Engineer: A binder at this site faces exposed hydrophobic side chains mixed with charged and polar groups, mostly on loops. How does it cover the former without stranding the latter? The target is a Catovirus protein containing a serine hydrolase FSH domain, of the alpha/beta hydrolase fold.

The target sequence: MKILCIHGFRSSGDILCKSLDSLQKKLKKDNIYFDCITSPTHYIKTNDETSDFQDNKYYQWWSTSRENLFYERTYDSIYESIEYIYNMYQNDNYDGILGYSQGSVLTQIILYLQEHSNLFEQKYHKFKFNFKFGILACTFNITDNVLKDIYSHKLSVPILNIYGSNDELVPFEISKSFSDKCINIMNFEHRGKHYVPTTLDMKNILISFVQKVKGATEKIENIKI

The starting minibinder, 63 residues long: MNKKEFRKALIKMAKRSKNKSEFMKEFRKLYKEFKKDPDGGITPEELKEVFSGAIDFIFQIED

The two are predicted to dock like this:
Amino acid sequence: MKILCIHGFRSSGDILCKSLDSLQKKLKKDNIYFDCITSPTHYIKTNDETSDFQDNKYYQWWSTSRENLFYERTYDSIYESIEYIYNMYQNDNYDGILGYSQGSVLTQIILYLQEHSNLFEQKYHKFKFNFKFGILACTFNITDNVLKDIYSHKLSVPILNIYGSNDELVPFEISKSFSDKCINIMNFEHRGKHYVPTTLDMKNILISFVQKVKGATEKIENIKI
Amino acid sequence: MNKKEFRKALIKMAKRSKNKSEFMKEFRKLYKEFKKDPDGGITPEELKEVFSGAIDFIFQIED
Repeated sequence: MKILCIHGFRSSGDILCKSLDSLQKKLKKDNIYFDCITSPTHYIKTNDETSDFQDNKYYQWWSTSRENLFYERTYDSIYESIEYIYNMYQNDNYDGILGYSQGSVLTQIILYLQEHSNLFEQKYHKFKFNFKFGILACTFNITDNVLKDIYSHKLSVPILNIYGSNDELVPFEISKSFSDKCINIMNFEHRGKHYVPTTLDMKNILISFVQKVKGATEKIENIKI
Repeated sequence: MNKKEFRKALIKMAKRSKNKSEFMKEFRKLYKEFKKDPDGGITPEELKEVFSGAIDFIFQIED
């Protein structure tokens, strides 16, 4: 089972997968693998004389301006980000998707596009995702002025929703509230902060979640056969 | 509280906050106040949206 992993703001696929190394080691005998991708969009420092040069160590999926604090938000580069992930999705066999922080919000958008493509502009309809499950870590709401309207519908794909009760950046109440958008959700609240936990509890929850997804698929195939 | 009043309060917090941790501490206090107000000129869904907007903003504050 291979999971496509989406990093956060000012990060990279290498940084995310390094943070998952001890969890990945605990999961190898369970045939669960993380494959972390890096956004094609470099992080650009605002208000810096060097802003003409991209920071080639860090990446982002979109940015927002300081002036658009609560209204008129637009996720710059969101189409290109989805297109890039779709190209990676087509080149391999992914069973699930995992998003961390900003990457978890992008994962929400992708799963909504998968289930409710009619809510999206026509240009997105060529992106045909079929993930069997989603994992969200430290998630928060879509704030793009157009994309946020997809919340009129719920996701039915199995979701594992991970958040820390002591998260100083994303309050756990916000991450927990995403369960209101989901028909089939498993929540995992840990006592940590803004990270994907790599503890034994996290391994056990992930294995339990994946087994539940596999069990549902096998029952459907047995009925049809 | 209406969205304009809440936005003004958050902009004020952002201007006076020295770092992400201070901003989020003050924001959590404000969120608890709105959570207690059942009348609210703001719906629970609108409050989550405003909170998520603040999180997007906090990414731009350097430590």

Analyst: The structures and effects we discuss are computed predictions, so real binding may differ. Edited residues are always the binder's, and the partners they touch are the target's.

Engineer: A54, in binder helix 3, rests against target F70. Could A54L weaken the interaction?

Analyst: Unlikely; predicted binding stays similar. The mutant has no reliably modelled placement, though, so leucine's contacts are uncertain. We keep the starting design.

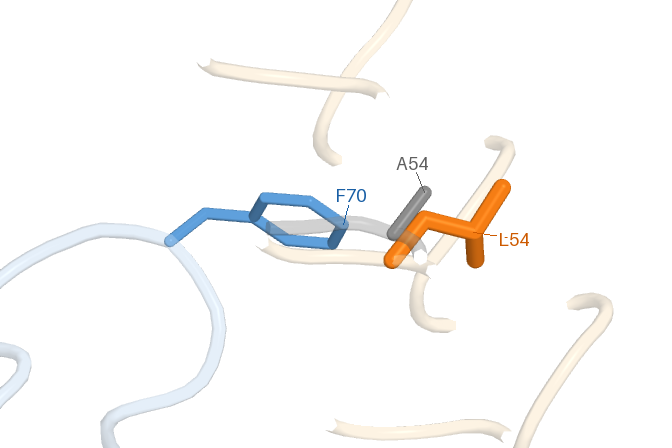
A54L beside target F70, with the old side chain gray, the new one orange and target residues blue. Here and below, any dashes link polar atoms that lie close in one sampled model; only those that persist from model to model count as bonds in the text.

Engineer: F27, in helix 2, has no consistent partner. What happens to binding with F27R?

Analyst: It probably improves. Arginine hydrogen bonds to the backbone of E168 and L169, apparently supplying donors that phenylalanine lacks. This mutant becomes the running best.

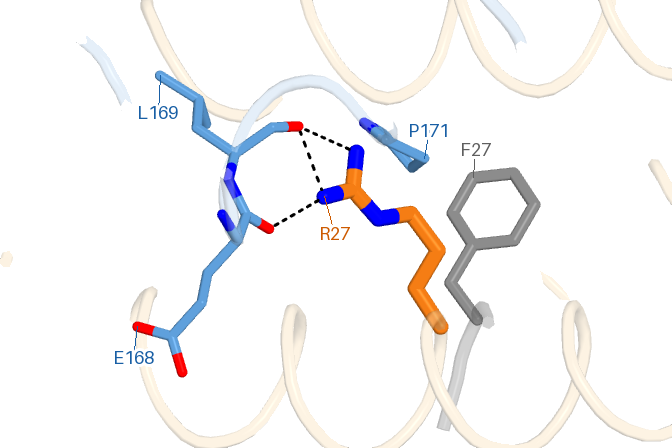
F27R with target E168, L169 and P171.

Engineer: G53, in helix 3, only grazes F70, R73 and T143. Would you expect G53H to help?

Analyst: No, predicted engagement seems unaffected. Histidine hydrogen bonds to the backbone of L69 and Y71 and lies against F70, Y71 and T143, yet these contacts bring no evident benefit. Glycine stays.

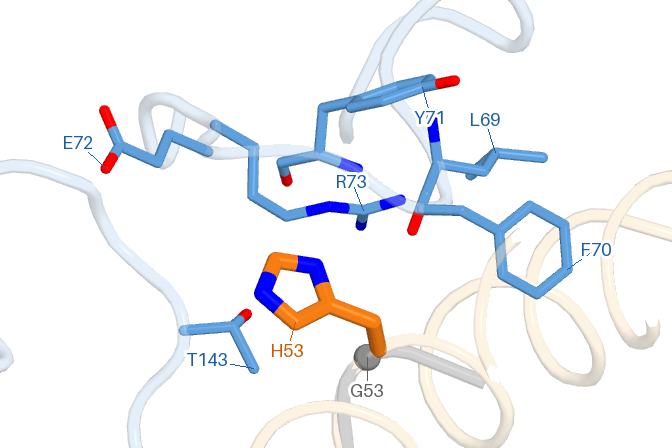
G53H with target L69, F70, Y71 and T143.

Engineer: D56, in helix 3, hydrogen bonds to T143. Could D56E weaken the interaction?

Analyst: Unlikely; it is predicted to strengthen it. Glutamate keeps that bond, adds one to target W62, and touches Y75 and F140. Its extra methylene probably provides the reach. D56E carries forward.

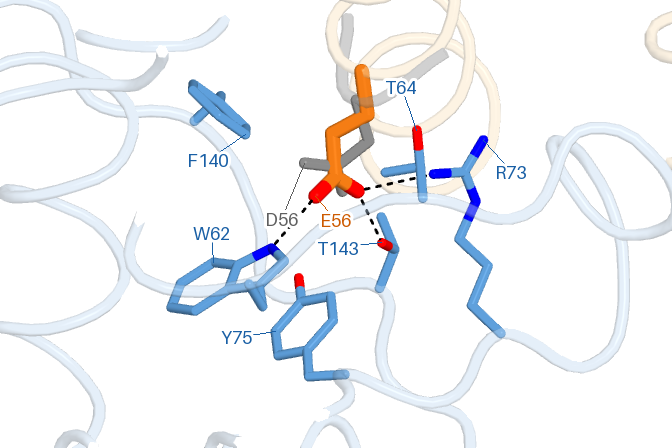
D56E with target W62, Y75, F140 and T143.

Engineer: I58, near the binder's C-terminus, leans on L169. What happens with I58A?

Analyst: Predicted binding improves, so the edit stays. Alanine hardly reaches L169, while binder R7 and I11 gain contacts with target L69. Removing bulk may let helix 1 settle against the target.

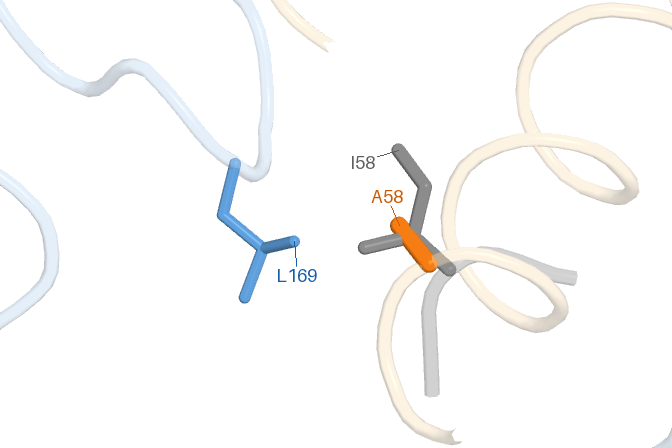
I58A beside target L169.

Engineer: F59, in helix 3, nestles against target F9, F140 and L169. Should F59M help the binder engage?

Analyst: No, modelled engagement is about the same. Methionine meets the same partners, suggesting that this hydrophobic patch doesn't require a ring. The running best is unchanged.

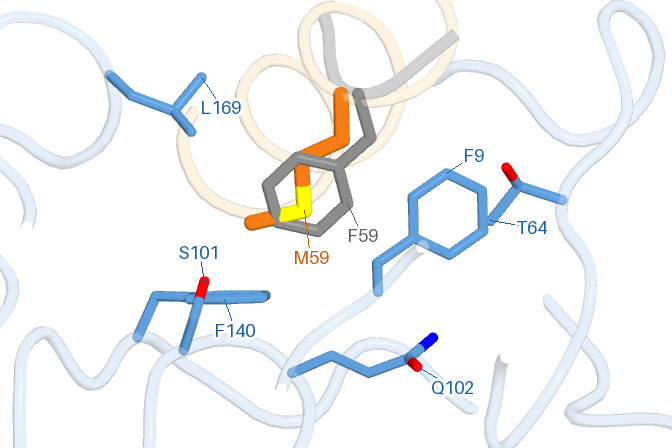
F59M with target F9, F140 and L169.

Engineer: E56 now hydrogen bonds to target W62, T64 and T143, touches F140 and forms a salt bridge with R73. Could E56R weaken the interaction?

Analyst: Yes, the predicted loss is large, and no dependable bound arrangement emerges. Reversing the charge probably replaces attraction to R73 with repulsion. Glutamate stays.

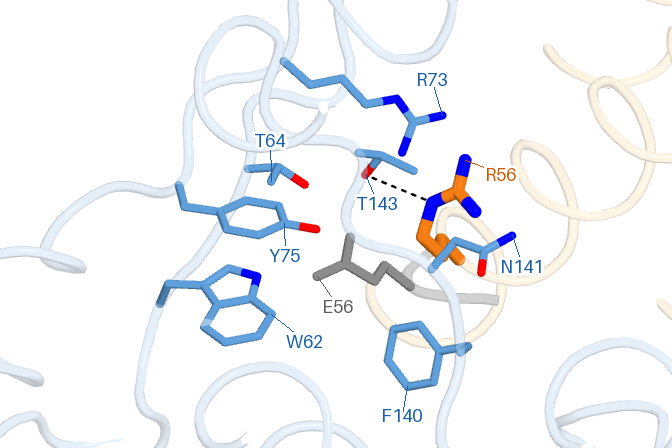
E56R with target W62, T64, R73 and T143.

Engineer: M24, in helix 2, touches E168 and L169; Q60, in helix 3, hydrogen bonds to T64; and E56 holds that same network. What happens with M24N, E56Y and Q60P together?

Analyst: Binding is expected to deteriorate sharply, and the binder cannot be placed with confidence. Losing the carboxylate, shortening the methionine or distorting the helix with proline could each contribute. None is kept.

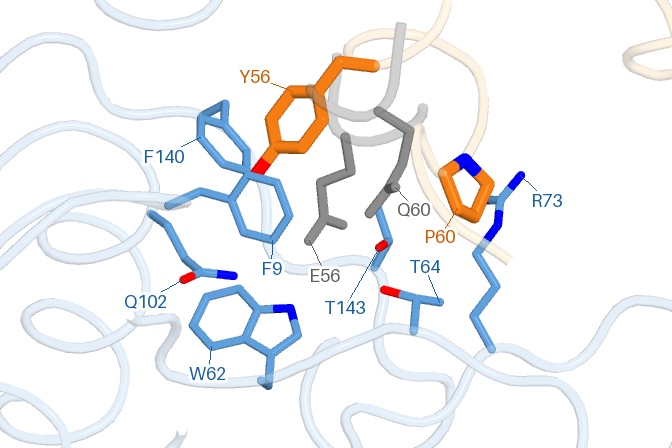
E56Y and Q60P with target W62, T64, R73 and T143.

Engineer: Y31, in helix 2, lies against E173. Would you expect Y31R to help?

Analyst: No, it is predicted to hinder engagement severely. Arginine forms a salt bridge with E173 and touches P171, while binder R7 loses its hold on target L69. These contacts don't readily explain so large a drop. Tyrosine stays.

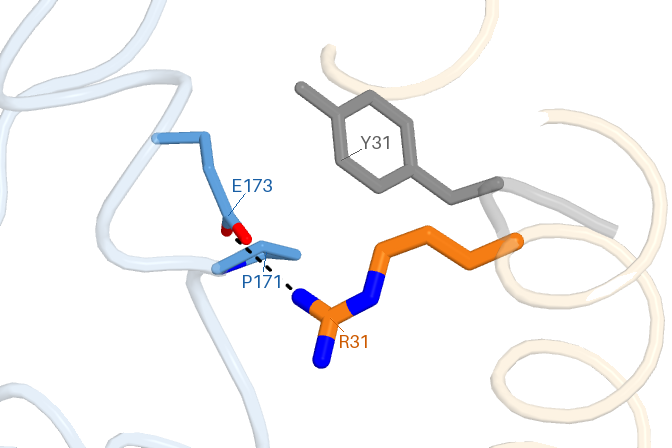
Y31R with target P171 and E173.

Engineer: In helix 3, K48 touches N141 and S177 and pairs with D180, but sits near positive K181. G53 skims N68, L69 and T143, and F59 occupies its hydrophobic patch. Could K48V, G53I and F59M weaken the interaction?

Analyst: Unlikely; the prediction is stronger binding. V48 meets N141 and I174, I53 covers F70, R73 and T143, and M59 keeps phenylalanine's partners. Reduced repulsion and added packing are plausible reasons, though no single edit can take the credit. All three join the running best.

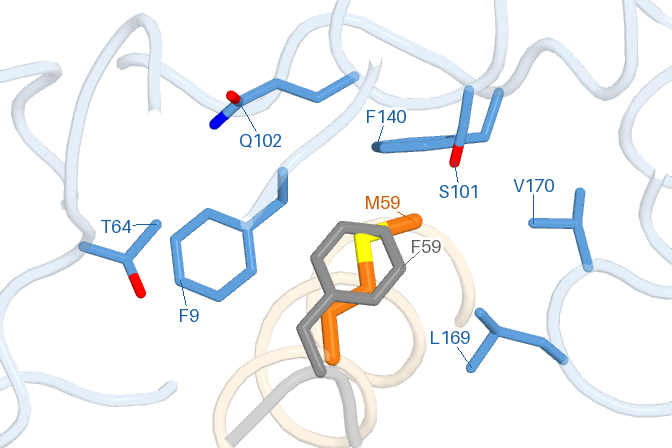
F59M with target F9, F140, L169 and V170.

Engineer: R27 bonds to the backbone of E168 and L169, E45 in helix 3 pairs with K181, and I53 has those new contacts. What happens with R27F, E45L and I53K?

Analyst: Predicted binding deteriorates. F27 has no lasting contact and L45 only brushes N141 and K181, while K53 retains R73 and T143 but stops packing against F70. The lost hydrogen bonds, salt bridge and packing may all matter. We discard this mutant.

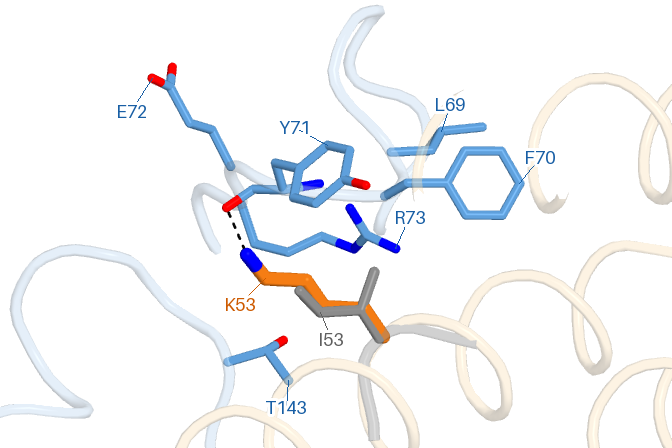
I53K with target F70, R73 and T143.

Engineer: I55, in helix 3, contacts F140, V170, P171 and I174. Nearby, I53 covers F70, R73 and T143, and E56 bonds to target W62, R73, Y75 and T143. Would I53R, I55M and E56Y help?

Analyst: No, expected engagement is far poorer, and the binder shifts. R53 lands near positive R73 and K148, M55 loses P171 and I174, and Y56 lies against target F9, S63 and T64 without glutamate's bonds. Repulsion and the broken polar network are likely contributors. The running best stands.

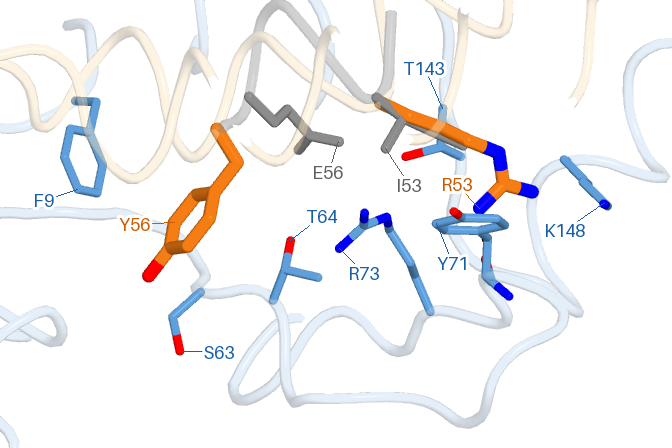
E56Y and I53R with target F9, S63, T64, R73 and K148.

Engineer: A14, in helix 1, scarcely reaches F70. In helix 3, E49 pairs with K148, while S52 touches F140 and hydrogen bonds to the N141 backbone. Could A14Q, E49D and S52A weaken the interaction?

Analyst: Yes, they are predicted to weaken it greatly. Q14 merely grazes R66 and L69, D49 trades the salt bridge for a hydrogen bond to N141, and A52 only touches N141. The shorter acid and missing hydroxyl may both be costly. None carries forward.

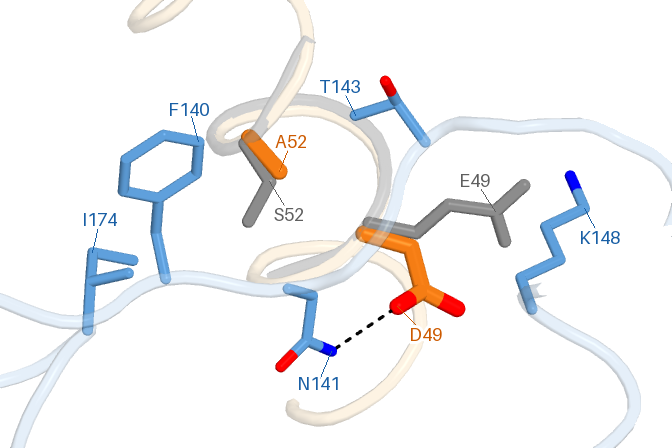
S52A and E49D with target F140, N141 and K148.

Engineer: I53 still sits against F70, R73 and T143. What happens when the binder carries I53V?

Analyst: Modelled binding stays level. Valine keeps those partners and adds L69, so a smaller branched side chain seems sufficient. Isoleucine remains.

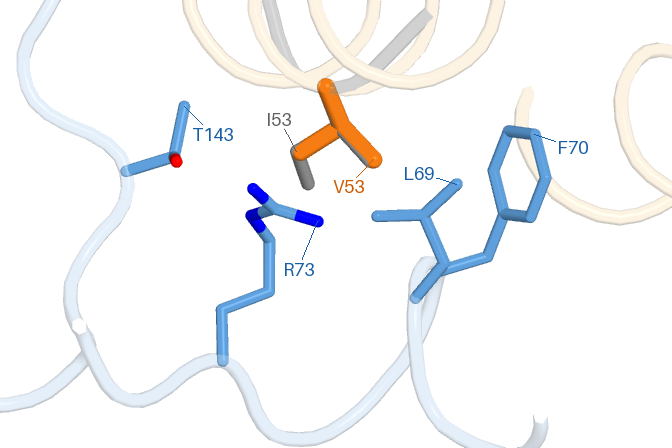
I53V with target L69, F70, R73 and T143.

Engineer: R7, in helix 1, touches F70 and Y71; K35, in helix 2, hardly meets E173; and Q60 contacts target F9 and hydrogen bonds to T64. Would you expect R7E, K35L and Q60K to help?

Analyst: Yes, they are predicted to help. E7 keeps F70, and L35 has no stable partner. K60 lies against target F9 and R66 and hydrogen bonds to target S63, T64 and, through its own backbone, R66. That richer network may contribute, but the edits aren't separated. All three are kept.

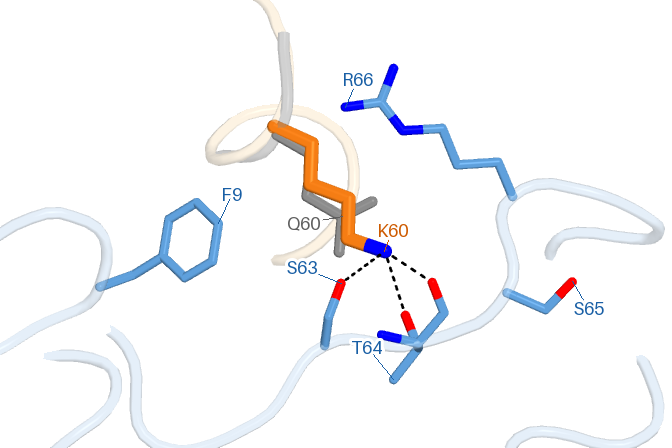
Q60K with target F9, S63, T64 and R66.

Engineer: Which design comes out best overall?

Analyst: The one carrying R7E, F27R, K35L, K48V, G53I, D56E, I58A, F59M and Q60K. It is predicted to bind far better than the start, with a confidently modelled interface.

Its sequence: MNKKEFEKALIKMAKRSKNKSEFMKERRKLYKEFLKDPDGGITPEELVEVFSIAIEFAMKIED

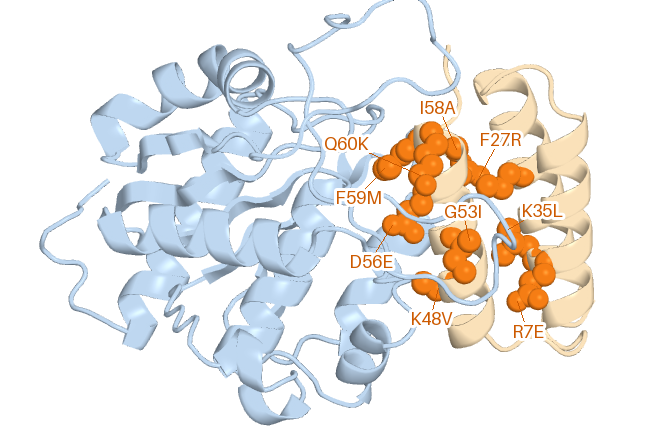
The final complex, with the target pale blue, the binder pale orange and side chains that differ from the start as orange spheres.

Engineer: What does this target want from a binder?

Analyst: The predictions favor an interface carried by helix 3, with polar anchors amid hydrophobic packing. The clearest preferences, from single edits, are glutamate at 56 reaching target W62, R73 and T143, arginine at 27 for the backbone of E168 and L169, small alanine at 58, and tyrosine over arginine at 31.

With less certainty, they favor branched hydrophobic residues at binder positions 48, 53 and 55, lysine at 60 for the loop around T64, and keeping E49 for K148 and S52 for N141. Either phenylalanine or methionine suits 59.

They argue against arginine at 56 and, from combined edits only, against tyrosine there, positive charge at 53 and proline at 60.